Minibinder mutations against an Asgard flavodoxin-like protein

A phenylalanine sits in a loop of the target, with a second phenylalanine and a lysine directly after it. The target is a flavodoxin-like domain-containing protein from the Asgard group, and the binder is a helical miniprotein of 81 residues. Every structure and effect on binding described here is computed by a predictive model, not measured.

Target sequence: MKALIIYFTLLDRTKKTAEVIGRALTNYEVDYVPFILTGTFGMKVSIQNQHNKGDFSTIERELSELEKIDQDYDLIVFGMPTYGDNPPGAFYEIVKRVNIKEQKIAIFATCSITGKKTLELMEKTVEDAGANIIDQARFKGFFKPKLKKASQFGHIINETPLSS

Starting binder: GESLVTRIMRWYIKKFFKKVKKDPEIYEFVEKQFKELGQLDAFKSILKDPDNPTDQELHLATLAGQAYGEKHDFDDDDVEN

This is the structural model for those sequences.
């Protein structure tokens, strides 16, 4: 089976979480599509604010490469951080660029205290695009998300039959 | 009124800024994050009154704390002790 993990990360929180989940998917050949902000801390925050206003110029190359993926995946996983109880603005554009109609997917959000609305918005966005969600989770931690729970989530998905 | 989520965030930031005041390495790192955002006045304001950050100050402090935690392998348990 093949899985694709698509994630956005300002710091390394969501990246580390995605990698832990991917390592737990031992029944899958796992590919990653990272949206990693680079530069100084101030530049990263500024770019994130631009994305929230609908300016995706800083990641347009990565978005274009995502559109060109023509292979089939048994599972796609979306992983997003939480900013102000919302996913990053880039999440909505990422979903527009990948064809997930009838796709089996999992979603996760990293968060400090709460990410309930983030996960709800992600769920609605991918369902509206016609995807089939097989599992979802939030990984809390004020300074760092709980990576043991992320590993457990990956193992649960790894053992979840996709034929239904 | 103030949400439960905001009270918890303020508790973590208060605890973290106690460590910022005591440890020169933590202080320098966090000050640098605020400097890179052009927000040194916010950093000084939080230090002066960590119990009453504005919503913007709380957000900025949370991001700086997350940056510190990731780089220095510092988590929620380290603040509670």
């Amino acid at each position: 089976m093949k899985a694709l993990i698509i994630y956005f990360t300002l710091l390394d929180r969501t990246k580390k979480t995605a990698e832990v989940i991917g390592r737990a998917l031992t029944n899958y050949e796992v590919d990653y599509v990272p949206f990693i902000l680079t530069g100084t801390f101030g530049m990263k925050v500024s770019i994130q604010n631009q994305h929230n206003k609908g300016d995706f110029s800083t990641i347009e190359r990565e978005l274009s490469e995502l559109e060109k993926i023509d292979q089939d995946y048994d599972l796609i996983v979306f992983g997003m951080p939480t900013y102000g109880d919302n996913p990053p603005g880039a999440f909505y554009e990422i979903v527009k660029r990948v064809n997930i109609k009838e796709q089996k997917i999992a979603i996760f959000a990293t968060c400090s205290i709460t990410g309930k609305k983030t996960l709800e918005l992600m769920e609605k966005t991918v369902e509206d695009a016609g995807a089939n969600i097989i599992d979802q989770a939030r990984f809390k931690g004020f300074f760092k998300p709980k990576l043991k729970k992320a590993s457990q989530f990956g193992h649960i998905i790894n053992e979840t039959p996709l034929s239904s | 009124g103030e949400s439960l989520v905001t009270r918890i965030m303020r508790w973590y930031i208060k605890k973290f800024f106690k460590k910022v005041k005591k440890d020169p390495e933590i202080y320098e790192f966090v000050e640098k994050q605020f400097k890179e955002l052009g927000q040194l006045d916010a950093f000084k304001s939080i230090l002066k009154d960590p119990d009453n950050p504005t919503d913007q100050e709380l957000h900025l402090a949370t991001l700086a704390g997350q940056a510190y935690g990731e780089k220095h392998d510092f988590d929620d348990d380290d603040v509670e002790n």

That phenylalanine is the target's F142. Binder helix 1 lies against it and the target's F143 and I113, while helix 5 hydrogen-bonds to the loop's backbone. Helices 2 and 4 meet the target's F41, and helix 4 also reaches its L11, D12 and R13. Each mutant is made from the best binder so far, called the parent sequence.

The first mutant combines V5→M, Y12→F, D77→L and V79→A. On the target, V5 touches I113 and T114, Y12 touches I113 and F142, D77 grazes K146, and V79 meets F143. The mutant is expected to fall short of the parent sequence in binding. It cannot be placed reliably on the target, so contacts offer no explanation.

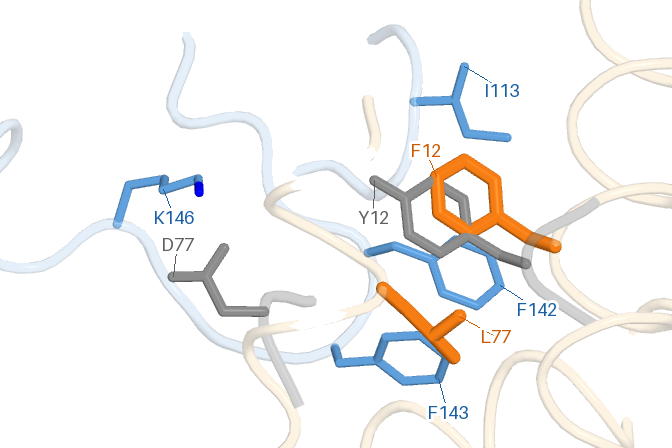
Y12→F and D77→L near target I113, F142, F143 and K146, with old side chains gray, new ones orange and target residues blue. Here and below, any dashes link polar atoms that lie close in one sampled model; only those that persist from model to model count as bonds in the text.

Next come V5→T, beside target I113 and T114, and E70→V in helix 4, where the glutamate lies against target L11, D12 and R13 and hydrogen-bonds to the backbone of the latter two. In silico, affinity improves greatly, and this becomes the parent sequence. T5 keeps I113, while V70 touches target D12, R13 and K16 and bonds to K16 through its own backbone. Removing a negative charge beside D12 probably relieves repulsion, though neither mutation is tested alone.

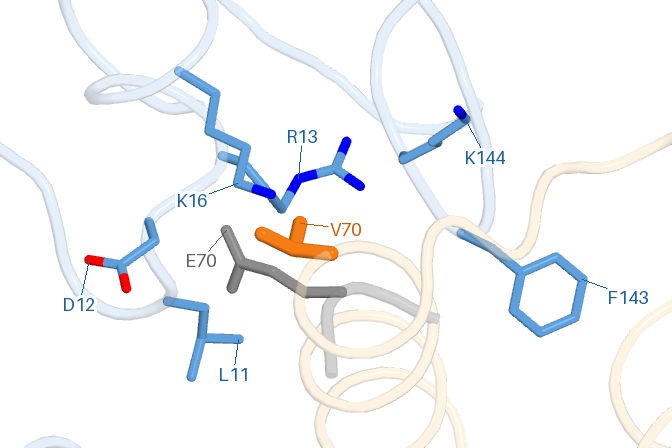
E70→V beside target L11, D12, R13 and K16.

Q33→R alters a helix 2 residue resting on target F41, and F74→L a loop residue resting on target F143. Versus the parent sequence, this is probably a far weaker binder. Both new side chains keep those partners, while binder L37 loses target G42. Leucine may replace an aromatic pairing poorly, but the contacts hardly explain so large a drop.

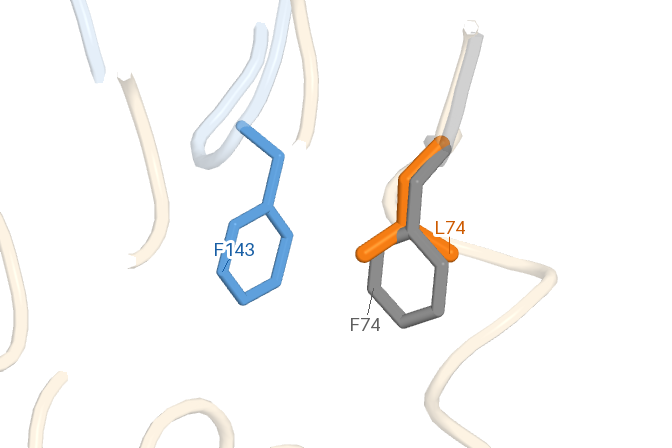
F74→L beside target F143.

In helix 4, A64→I and Q66→F replace an alanine that brushes target F41 and a glutamine lying against target R13. The predicted verdict is much worse binding. No dependable arrangement of the complex emerges; this face of the helix may lack room for the added bulk.

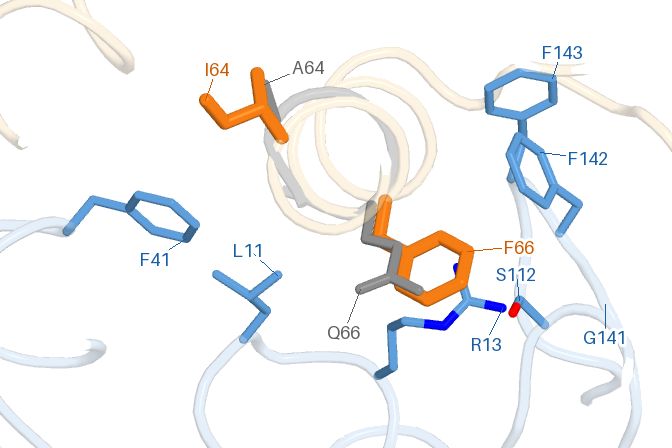
Q66→F and A64→I near target R13, F41 and F142.

Another mutant carries Q33→R, L37→I, G69→A and D73→G. Q33 and L37 share target F41, with L37 also reaching G42 and V45; G69 skims target F143 and K144, and D73 forms a salt bridge with K144. Together the mutations diminish modelled binding. R33 and I37 keep their partners and A69 settles on F143, but the salt bridge disappears, which may outweigh the contacts gained.

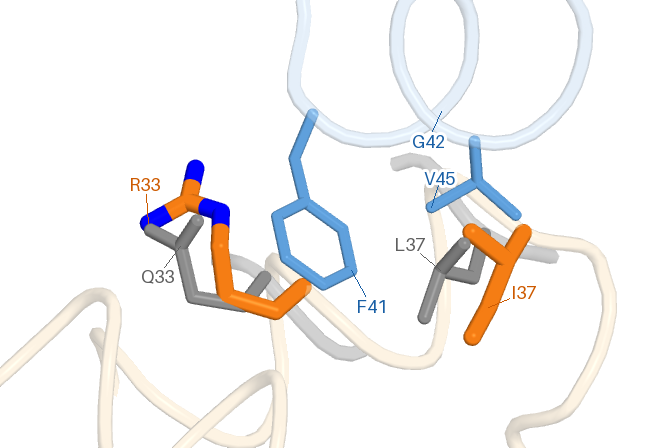
L37→I and Q33→R near target F41, G42 and V45.

Q33→K and V70→L change the glutamine on target F41 and the valine on target D12, R13 and K16. This mutant is expected to bind about as well as the parent sequence, which is retained. K33 has no lasting contact, L70 keeps D12 and K16, and binder Q66 gains hydrogen bonds to target S112 and F142. Gains and losses may cancel, and position 70 seems to accept either aliphatic residue.

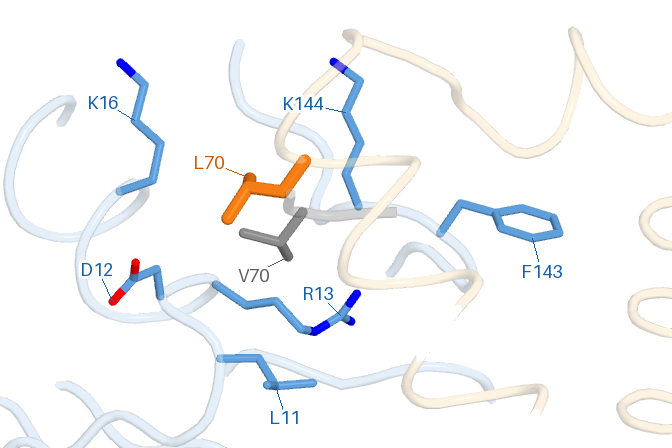
V70→L beside target D12, R13 and K16.

Y12→F, Q33→R, Q66→K and D73→G come together. The original residues meet, respectively, the target's F142 and F143, its F41, its R13 and its K144. Computed affinity declines. F12 keeps both rings and adds target I113. K66 bonds to target S112 but brings a positive charge close to R13, and G73 gives up the salt bridge. Either electrostatic change could contribute.

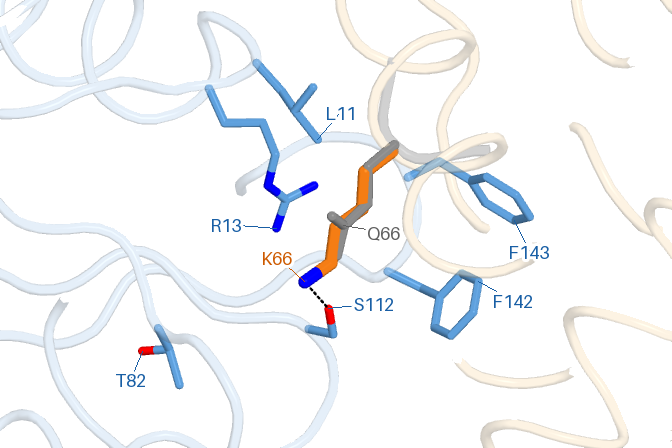
Q66→K near target R13, S112 and F142.

M9→R in helix 1 and L63→I in helix 4 replace residues touching target F142 and F41, respectively. The mutant is predicted to be the stronger binder and becomes the parent sequence. R9 stays on F142, I63 reaches target L11 as well as F41, and binder Q66 regains a backbone partner in F142, although a few contacts elsewhere lapse. Isoleucine's branching may suit this hydrophobic patch, and arginine can lie favorably against an aromatic ring, but their contributions cannot be separated.

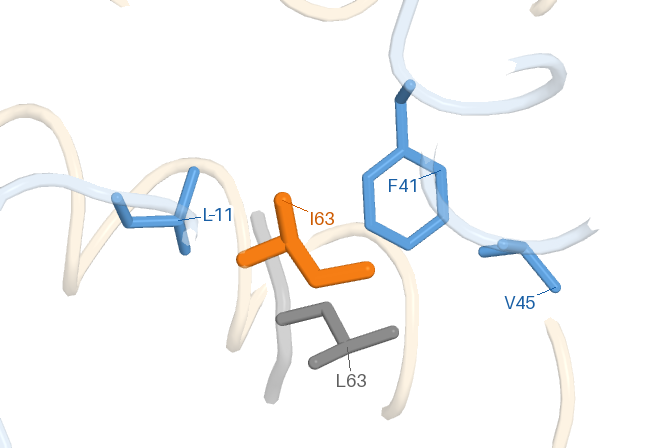
L63→I near target L11, F41 and V45.

F16→T and L37→I alter the binder's contacts with target F143 and F41, respectively. In the model, binding worsens sharply, and the binder finds no convincing position. Trading a large ring for a small polar side chain plausibly uncovers F143, though I37 may share the blame.

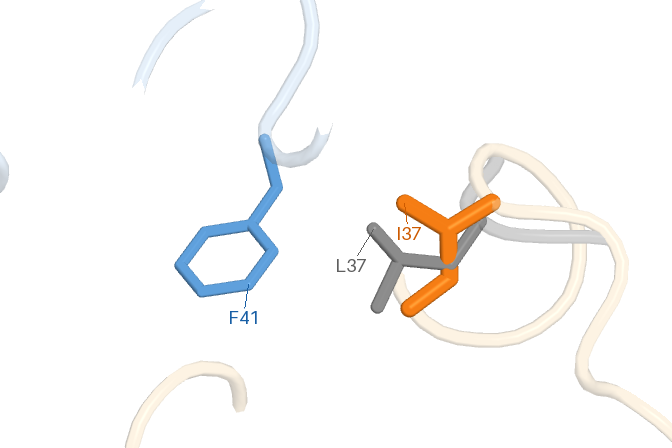
L37→I beside target F41, with the mutant overlaid on the parent's pose.

The next pair is I13→F, where the isoleucine touches target F142, and D73→E, where the aspartate lies against target K144 and pairs with its charge. Predicted binding is greatly diminished. E73 forms salt bridges with target K16 and K144, but F13 makes no sustained contact and binder Q66 loses its bond to F142. An extra salt bridge apparently cannot make up for a disturbed fit around F142.

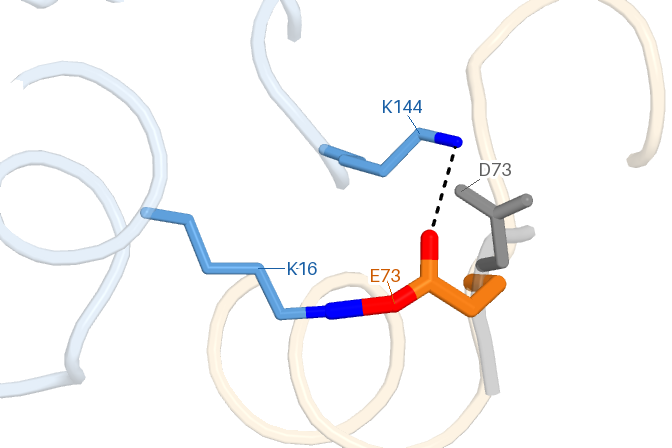
D73→E with target K16 and K144.

I8→F changes a residue on target I113, and Q66→H one that touches target R13 and bonds to the F142 backbone. The mutant is expected to fall far short of the parent sequence. Both replacements keep the same interactions, so the contacts leave this result unexplained.

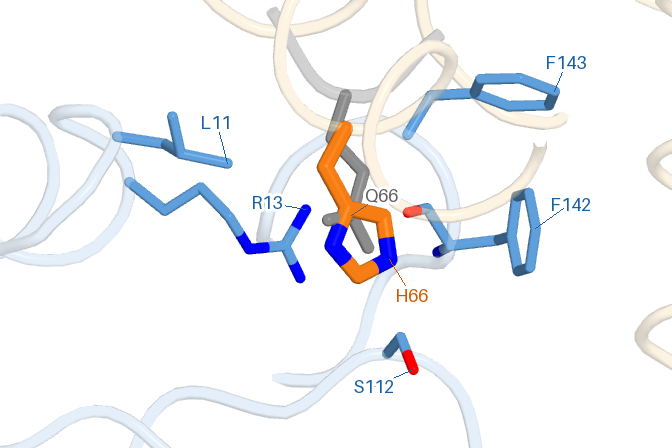
Q66→H near target R13, S112 and F142.

I8→L, I13→Y, F16→M and D75→N replace residues that meet target I113, F142, F143 and K144, in that order. In silico, affinity drops steeply, and the complex has no trustworthy geometry. Reshaping three hydrophobic residues of helix 1 at once may spoil its fit.

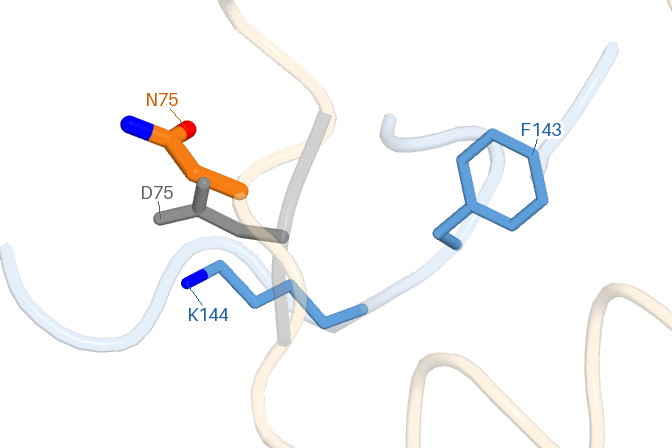
D75→N near target F143 and K144.

Y12→G replaces the tyrosine on target F142 and F143, while I63→L restores leucine where isoleucine touches target L11 and F41. This is predicted to be a much weaker binder, with no reliable placement. Since earlier parents dock with L63, the likelier cause is glycine, which removes the ring and tends to destabilize helices.

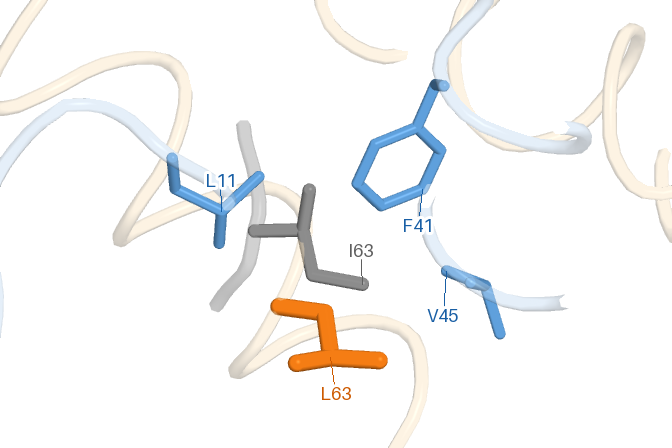
I63→L near target L11, F41 and V45.

D23→N, E28→K and Q33→W change residues with no stable target contact in the current parent, and D75→S changes a loop residue against target K144. The computed verdict is improved binding, and all four are carried forward. W33 now lies against target L11 and F41, S75 keeps K144, and N23 and K28 remain unengaged. Tryptophan covering the hydrophobic patch is the likeliest reason, though the binder also sheds three acidic groups.

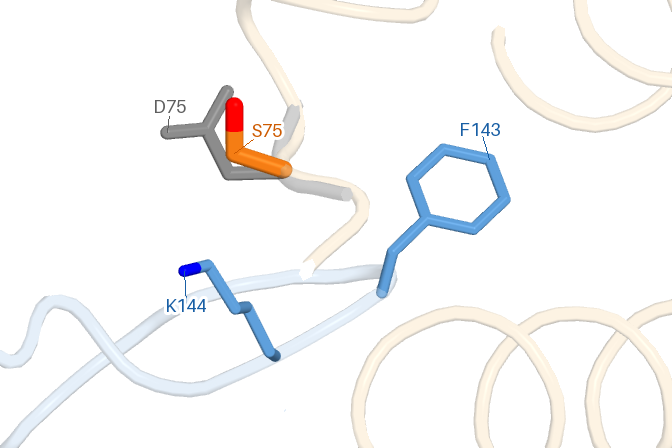
D75→S near target F143 and K144.

T5→W, G69→Q, F74→E and D76→A are examined together. T5 touches target I113, G69 skims target F143 and K144, and F74 rests on F143. D76 meets target G141 and F142 and hydrogen-bonds to the backbone of F142 and F143. Modelled binding is severely reduced, and no credible complex forms. Losing both an aromatic contact and those hydrogen bonds could release the loop, but no single cause is isolated.

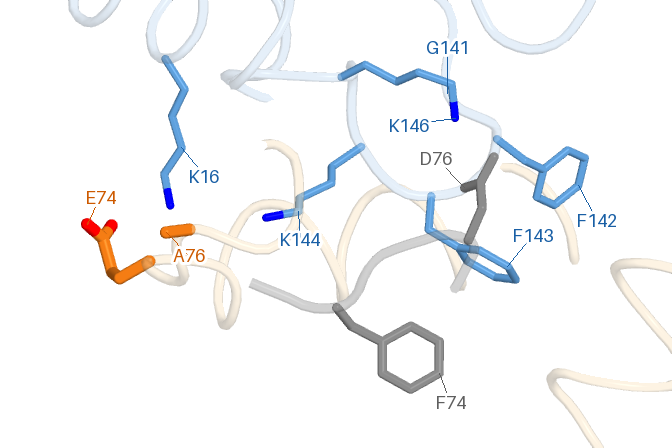
D76→A and F74→E near target G141, F142, F143 and K144, with the mutant overlaid on the parent's pose.

The best design carries V5→T, M9→R, D23→N, E28→K, Q33→W, L63→I, E70→V and D75→S. It is predicted to bind far better than the starting binder, with a confidently modelled interface.

Final binder: GESLTTRIRRWYIKKFFKKVKKNPEIYKFVEKWFKELGQLDAFKSILKDPDNPTDQELHLATIAGQAYGVKHDFSDDDVEN

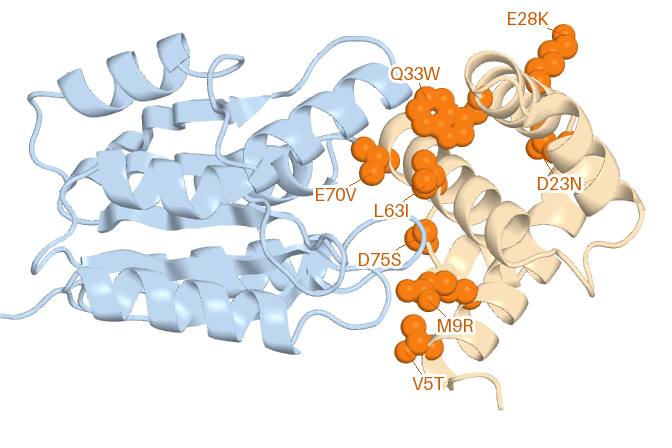
The final complex, with the target pale blue, the binder pale orange and side chains that differ from the start as orange spheres.

The predictions favor a binder that surrounds the target's F142 and F143. Binder R9, I13 and T62 meet the first ring, F16, F74 and V79 meet the second, and aromatic Y12 spans both. Nearby, T5 and I8 cover target I113, D76 bonds to the loop's backbone, and acidic D73 pairs with target K144. The target's L11 and F41 appear to suit hydrophobic partners such as W33 and I63. Beside target D12 and R13, the favored residues are an uncharged aliphatic at 70 and glutamine at 66.

The predictions argue against placing like charges near target D12 or R13, removing the rings at binder positions 12, 16 and 74, putting aromatics at 8, 13 or 66, and dropping the acids at 73 and 76. Every mutant carries several mutations, so each of these single-position preferences remains an inference.